Sequence changes in a computed minibinder against General transcription factor II-I repeat domain-containing protein 1

The surface covered by the binder is formed by helices and the loops between them. It is rich in positively charged R and K side chains, interrupted by a stretch of loop with an exposed aromatic ring, small residues and accessible backbone. It belongs to General transcription factor II-I repeat domain-containing protein 1, and the binder is a 69-residue minibinder. All structures and binding effects described here are computed, not measured, and whether any design really binds is unknown.

Target sequence: GSSGSSGLREQVQDLFNKKYGEALGIKYPVQVPYKRIKSNPGSVIIEGLPPGIPFRKPCTFGSQNLERILAVADKIKFTVTRPFQGLIPKPDESGPSSG
Starting binder sequence: PFYEFGFTKREDDALADAYGALLDRGLAKNPELYRREAARRAGIRRPTRDDRRRIYRAWLKLLRLDADD

The predicted pose of the binder on its target:
């Protein structure tokens, strides 16, 4: 067991991984791809964070911010807006419209 | 995670917050900016050589932790 500050970072990391897995439709925590999200703003939308707290790796927050995040854990939601590249079904090609 | 370098809890929080603030501005890889911001947030007005060394080591740890994705 870590001290309170270390424990809070692990708790927030676990929370983010859980919420990210849920956004992917997965029943278990999935490691959040912080680098990809940073490089592609808008690929994953994070909602419910406290005002003034940006989405970042938990290791970059002090304990006050970590506690604020945990206090609103049930409001945090991840939405993946950029699905798998290059695989988009298009069912309408075989049905030309009548004018 | 900086207690091993002799920082208090308040200072540990200040060092993490300083990194995060600079990261949001794309400046977290500048060691001099980090040292100044971390010292300011930690309440270290005139950092000694030992203070600067400990801050630098904390900065290196944050860079490594941030890179682990």
């Amino acid at each position: 067991g870590s001290s309170g500050s270390s424990g809070l970072r692990e708790q927030v990391q676990d929370l983010f991984n859980k919420k990210y897995g849920e956004a992917l439709g997965i029943k278990y925590p999935v490691q959040v791809p912080y680098k990809r999200i940073k490089s592609n703003p808008g690929s994953v939308i994070i909602e419910g964070l406290p005002p003034g707290i940006p989405f970042r790796k938990p290791c970059t927050f002090g304990s006050q911010n970590l506690e604020r995040i945990l206090a609103v854990a049930d409001k945090i939601k991840f939405t993946v807006t950029r699905p798998f590249q290059g695989l988009i079904p298009k069912p309408d090609e075989s049905g030309p419209s009548s004018g | 995670p900086f207690y091993e370098f002799g920082f208090t809890k308040r200072e540990d929080d200040a060092l993490a917050d300083a990194y995060g603030a600079l990261l949001d501005r794309g400046l977290a890889k500048n060691p001099e900016l980090y040292r100044r911001e971390a010292a300011r947030r930690a309440g270290i007005r005139r950092p000694t050589r030992d203070d600067r060394r400990r801050i630098y080591r904390a900065w290196l740890k944050l860079l490594r932790l941030d890179a682990d994705d």

In the starting design, helix 1 of the binder lies along the target's loop from C59 to S63. Binder D13 H-bonds to S63, D17 to the backbone of G62, and A16 sits against F61. Binder D12 and D24 form salt bridges with the target's R9 and R56. At the other end of the binder, L65, D66 and D68 make backbone H-bonds to the target's K57, and D69 reaches Q31, P33, Y34 and K35. This design is the first reference.

The first design combines D to E at position 13 with A to E at position 16, both on helix 1. It is disfavored by the calculation, and the reference stands. In the reference, D13 H-bonds to the target's S63 and A16 rests on F61; the modelled variant has no dependable placement for either new side chain. E is longer than D, which may spoil the close fit at S63, though the two changes are not separated.

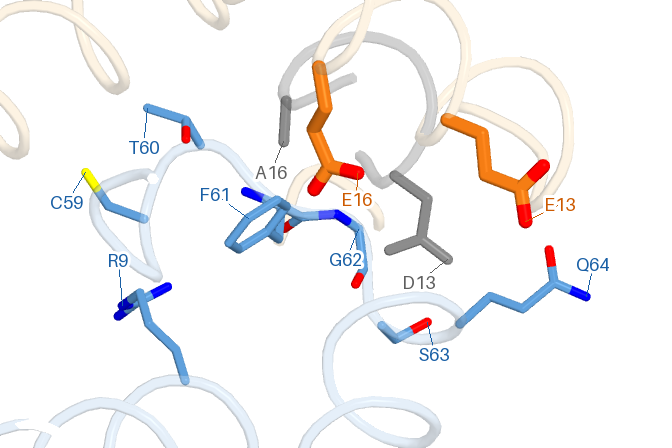
Close-up of A to E at position 16 and D to E at position 13, with the old side chains gray, the new ones orange and target residues including R9, F61, G62 and S63 blue. In every panel, a dashed line is a polar contact in that particular model; the description keeps to bonds found in a majority of the models.

Next come A to V at position 21 and A to D at position 67. The calculation is indifferent to the pair, so neither is carried forward. Position 21 only grazes the target's R56 before and after. At 67, on helix 3, A has slight contact with K57, whereas D forms a salt bridge with K35. Opposite charges account for the new contact, but it brings no predicted gain in this design.

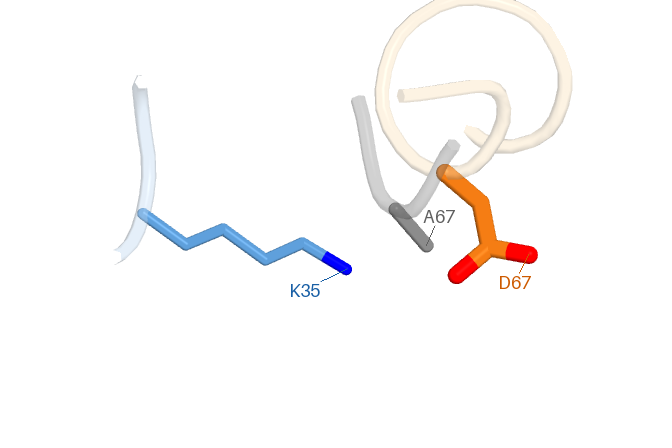
Close-up of A to D at position 67, with the target's K35.

Another design carries D to P at position 17, Y to Q at position 19 and L to V at position 65. It is predicted to diminish binding, and the reference is kept. The old residues H-bond to the backbone of the target's G62, pack on T60, and pack on C59, respectively; none of the replacements is placed reliably. P fits poorly within a helix, so the change at 17 may disturb helix 1 itself, but the shares of the three changes remain unknown.

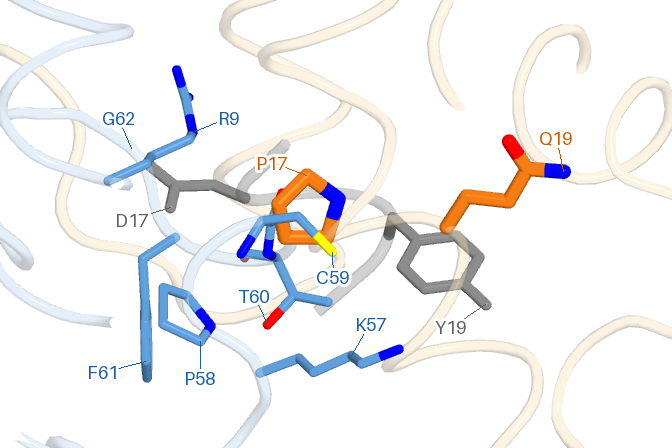
Close-up of D to P at position 17 and Y to Q at position 19, laid onto the earlier design's pose, with target residues including T60, F61 and G62.

With P to V at position 1 and D to E at position 66, predicted binding is essentially unchanged, and the reference stays as it was. V1 packs on the target's R9, which P1 only grazes. At 66, on helix 3, the backbone H-bond to K57 persists. Because that contact comes from the binder's backbone, a slightly longer acidic side chain may matter little.

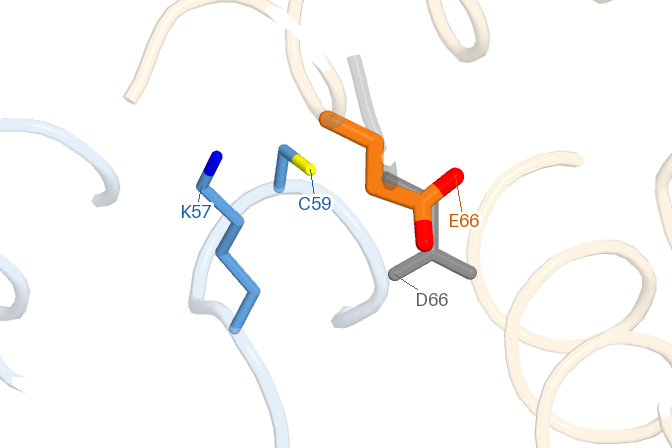
Close-up of D to E at position 66, with the target's K57 and C59.

The following design makes three changes: A to I at position 16, D to Y at position 24 and D to P at position 68. The calculation disfavors it, and nothing is carried forward. A16 rests on the target's F61, D24 pairs with R56, and D68 makes a backbone H-bond to K57; the new residues have no trustworthy positions. Y lacks the negative charge that D24 offers R56, a likely loss, although the other two changes may also contribute.

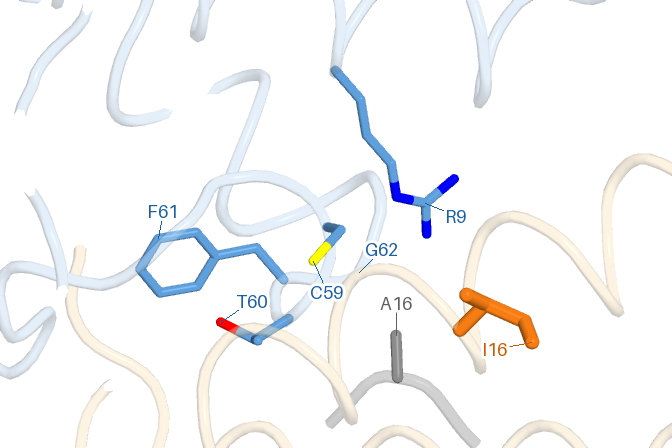
Close-up of A to I at position 16, laid onto the earlier design's pose, with target residues including R9, F61 and G62.

A smaller set pairs A to N at position 16 with D to S at position 24. It too is predicted to diminish binding, leaving the reference in place. The starting contacts are again A16 against the target's F61 and the D24 salt bridge with R56, and neither new side chain is confidently placed. S is polar but uncharged, so it cannot replace that salt bridge; what N does at 16 is not resolved.

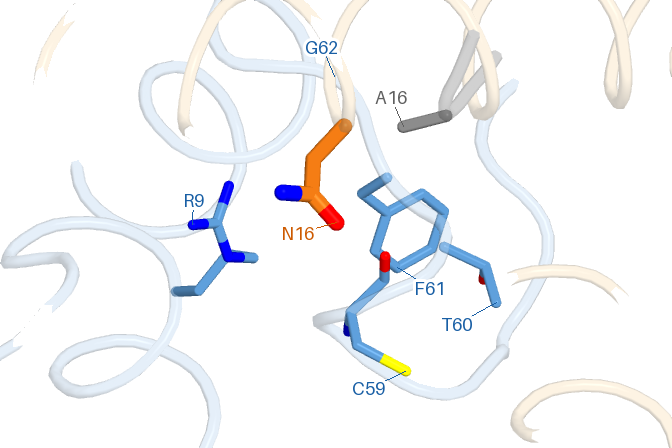
Close-up of A to N at position 16, with target residues including R9, F61 and G62.

D to M at position 17 is tried together with D to P at position 68. This design is disfavored by the calculation, and the reference does not move. D17 uses its side chain to H-bond to the backbone of the target's G62, while D68 uses its backbone to H-bond to K57. M has a nonpolar side chain that cannot make the first of these contacts, a plausible part of the loss. The variant's own contacts are too uncertain to read.

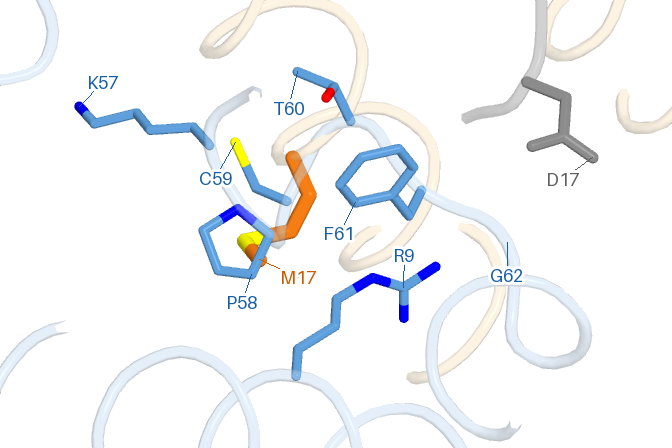
Close-up of D to M at position 17, laid onto the earlier design's pose, with target residues including T60, F61 and G62.

In the next design, A becomes L at position 21 and L becomes M at position 65. The calculation neither favors nor disfavors it, so both changes are left out. Position 21 still only grazes the target's R56. On helix 3, M65 keeps both contacts of L65, the packing on C59 and the backbone H-bond to K57. Both side chains are nonpolar and of similar size, which may explain the tolerance.

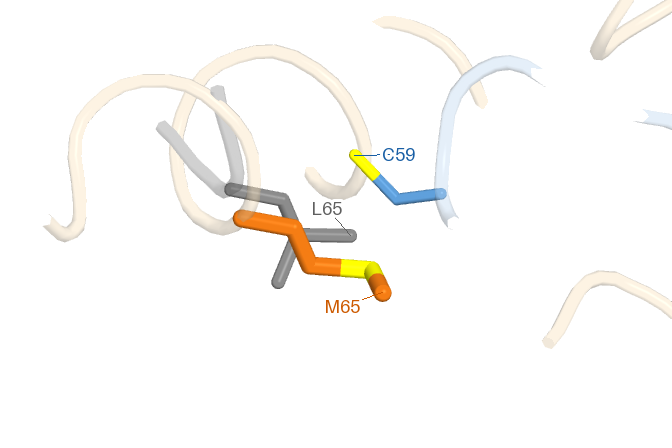
Close-up of L to M at position 65, with the target's C59.

Three changes follow: K to R at position 9, A to E at position 16 and L to D at position 65. Together they are predicted to diminish binding, and the reference is retained. K9 H-bonds to the target's S63, A16 packs on F61, and L65 packs on C59, but the variant's placement is unreliable throughout. D puts a charge where L65 offers a nonpolar surface, a probable cost, though not one that can be separated from the rest.

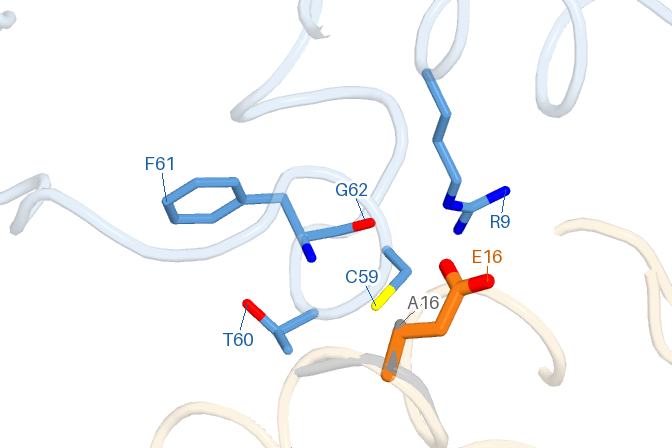
Close-up of A to E at position 16, laid onto the earlier design's pose, with target residues including R9, F61 and G62.

Y to E at position 3 and A to R at position 16 form the next design. It is strongly favored by the calculation, and both changes enter the reference. E3 makes no steady contact with the target; Y3 only grazed S5. R16 packs on the target's F61 and R9 and H-bonds to the backbone of C59, despite lying close to the like charge of R9. The long, polar side chain of R probably brings the benefit, but the pair is not tested separately.

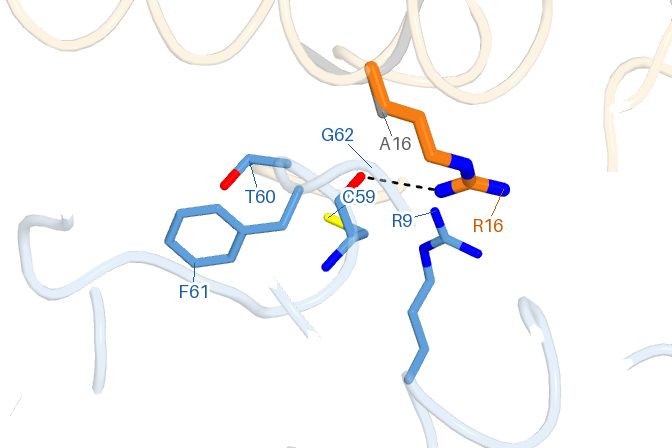
Close-up of A to R at position 16, with the target's R9, C59, T60, F61 and G62.

Against this new reference, one design takes R to L at position 16, D to R at position 24 and D to K at position 66. It is strongly disfavored, so E3 and R16 stay without further change. The reference's R16 contacts, the D24 salt bridge with the target's R56 and the backbone H-bond from 66 to K57 all lack a confident counterpart. Placing positive charges near R56 and K57 invites repulsion, one likely reason among three changes.

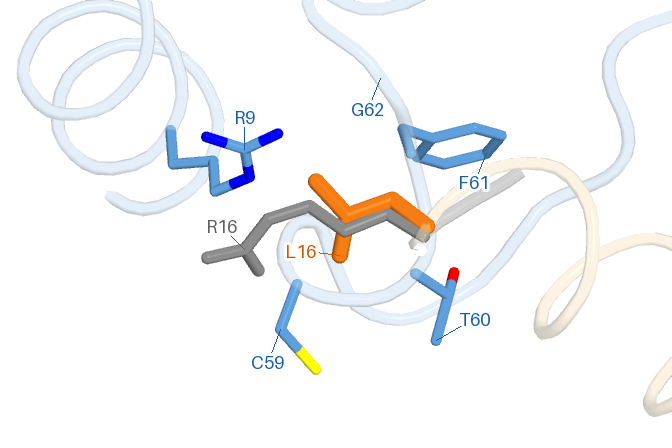
Close-up of R to L at position 16, laid onto the earlier design's pose, with target residues including R9, C59 and F61.

D to H at position 17, A to Q at position 21 and D to Q at position 68 come together next. The calculation predicts a large loss of binding, and the reference holds. D17 now H-bonds to the target's N65 as well as to the backbone of G62, whereas H17 merely grazes T60 and N65. Q68 keeps the backbone H-bond to K57, and 21 still only grazes R56. The salt bridge from D13 to R9 also disappears. Losing the acidic group at 17 is the clearest local change.

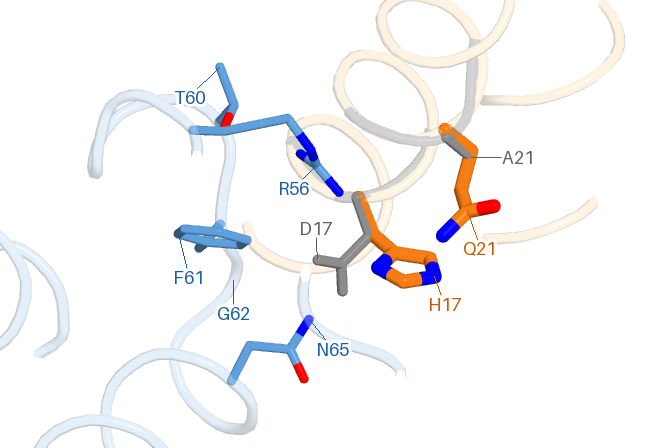
Close-up of D to H at position 17 and A to Q at position 21, with target residues including R56, T60, G62 and N65.

Another design has R to A at position 16 and G to A at position 20. Predicted binding drops sharply, and neither change is kept. A16 touches the target's R9 but loses F61 and the H-bond to the backbone of C59. A20 gains packing on F61, and L23 on T60, while D13 loses its packing on G62 and S63 and its H-bond to the backbone of S63. A is too short and nonpolar to replace R16, which fits the loss without excluding a role for A20.

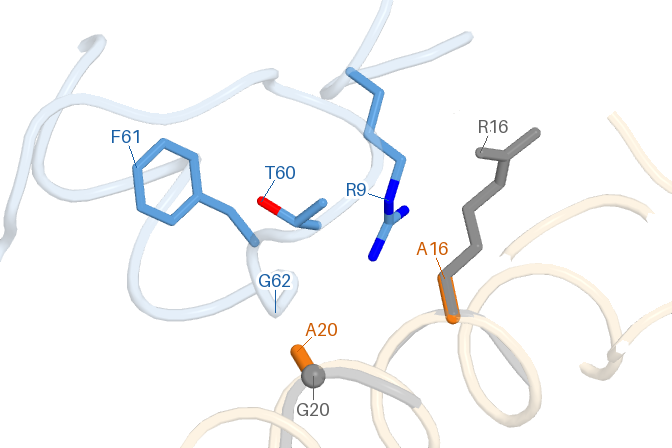
Close-up of R to A at position 16 and G to A at position 20, the old binder laid onto the new pose, with the target's R9, T60, F61 and G62.

Replacing R with Q at position 16 and D with N at position 17 gives a design that the calculation strongly disfavors, and the reference stays. Both new side chains are polar but uncharged, and neither settles into a dependable contact with the target's F61, C59, G62 or N65. The result suggests that polarity alone is not enough here, although the two positions change together.

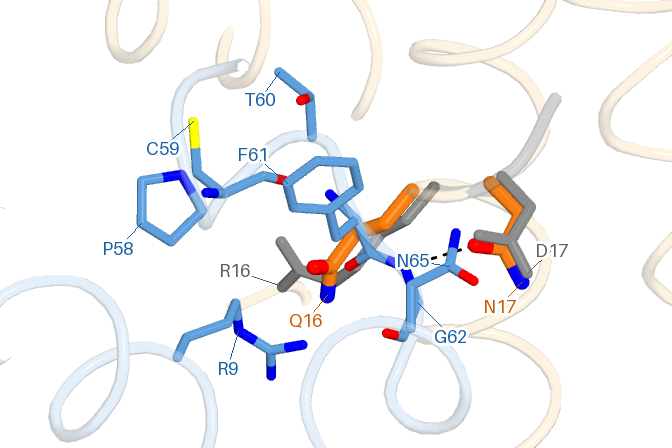
Close-up of R to Q at position 16 and D to N at position 17, with target residues including R9, C59, F61, G62 and N65.

D to Y at position 17 appears with D to L at position 68. A large drop in binding is predicted, and the reference is unaltered. D17 H-bonds to the target's N65 and the backbone of G62, and the D68 backbone H-bonds to K57; neither replacement has a reliable position. Y is far bulkier than D and carries no negative charge, so it may not fit the same site.

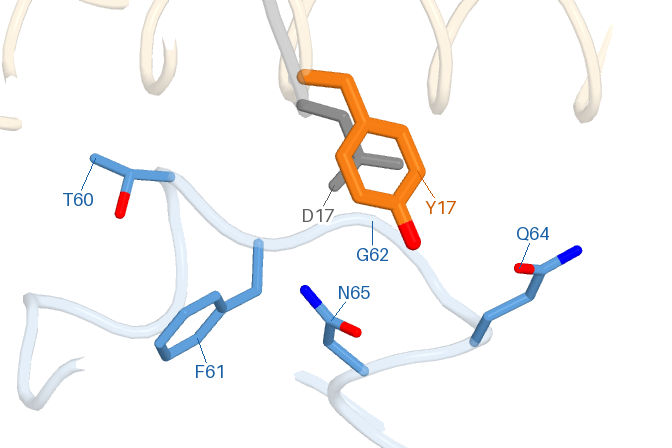
Close-up of D to Y at position 17, with target residues including T60, G62 and N65.

D to L at position 12, R to W at position 16 and L to F at position 65 make up another design. It is heavily disfavored by the calculation, and none of the three is adopted. D12 only grazes the target's R9 in the reference, so the larger contacts at stake are those of R16 with F61 and C59, and of L65 with C59 and K57. W is large and aromatic but lacks the positive charge of R, which may count against it.

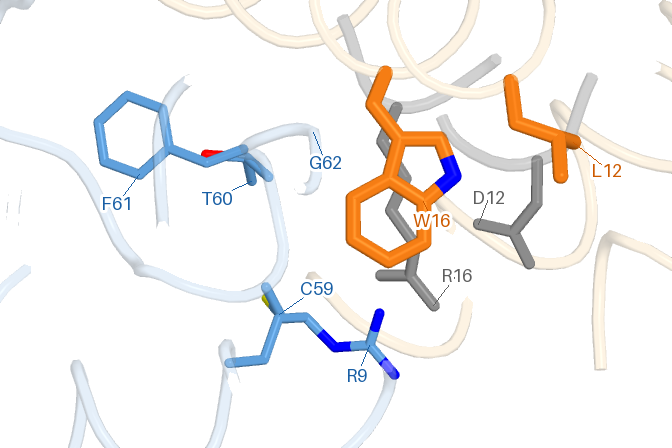
Close-up of R to W at position 16 and D to L at position 12, with target residues including R9, C59 and F61.

The next design brings P to G at position 1, A to D at position 67 and D to S at position 68. It is predicted to boost binding clearly, and all three changes join the reference. Position 1 has no steady target contact before or after. D67 gains a salt bridge and a backbone H-bond to the target's K35, while S68 keeps its backbone H-bond to K57 and adds another H-bond to it. The added charge pairing at K35 may help, but the contacts cannot divide the credit.

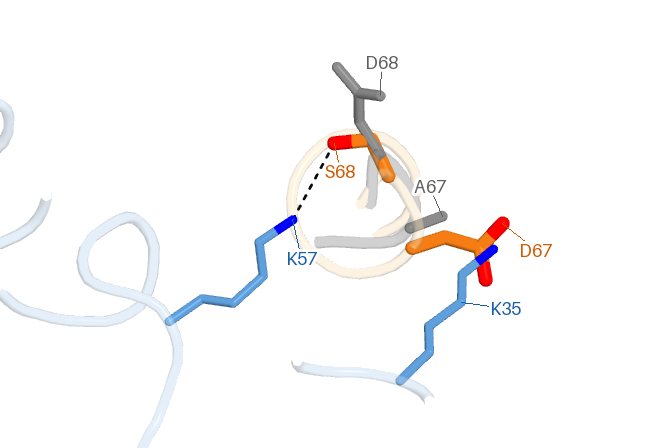
Close-up of A to D at position 67 and D to S at position 68, with the target's K35 and K57.

D to E at position 13 and L to M at position 23 are then tried on the updated reference. The calculation strongly disfavors them, and both are dropped. E13 packs on the target's G62 and Q64 but loses the salt bridge with R9 and the H-bonds to S63 made by D13. D12 takes over a salt bridge with R9, and M23 packs on R56 as D24 loses its packing there. The longer E seems a poorer match for S63, though M23 may share the blame.

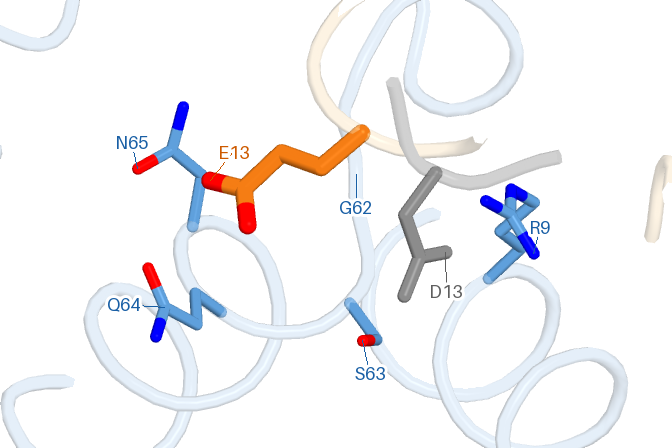
Close-up of D to E at position 13, with the target's R9, G62, S63, Q64 and N65.

The best design overall therefore carries G1, E3, R16, D67 and S68, and is strongly favored over the starting design by the calculation.

Final binder sequence: GFEEFGFTKREDDALRDAYGALLDRGLAKNPELYRREAARRAGIRRPTRDDRRRIYRAWLKLLRLDDSD

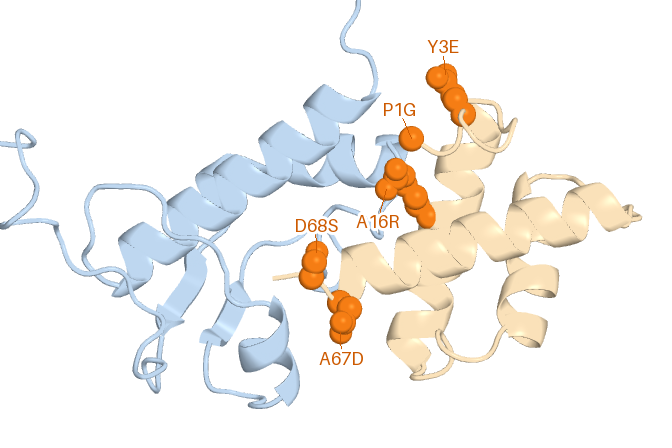
The whole final complex, with the target pale blue, the binder pale orange and the side chains that differ from the start shown as orange spheres.

For this target, the predictions favor a helix that presents acidic side chains at 13, 17 and 24 with a long basic one at 16. D13 serves the target's S63 and R9, D17 serves G62 and N65, and D24 pairs with R56. Every replacement tried at these three positions falls in a disfavored design, including the close relatives E at 13 and N at 17, though always alongside other changes. At 16, R reaches F61 and the backbone of C59; A, L, Q and W all appear in strongly disfavored designs once R is in place, again never alone. On helix 3, position 65 wants a nonpolar side chain against C59: L works and M is tolerated, while V, F and D occur only in disfavored combinations. An acid at 67 can pair with K35, but its value is uncertain, since it is neutral in one design and part of an improvement in another. At 68, S accompanies that improvement, and P, L and Q are found only in losing sets. The predictions advise against positive charge facing R56 or K57, and against giving up the acids along helix 1. Position 21, which only grazes the target, accepts V or L without predicted benefit.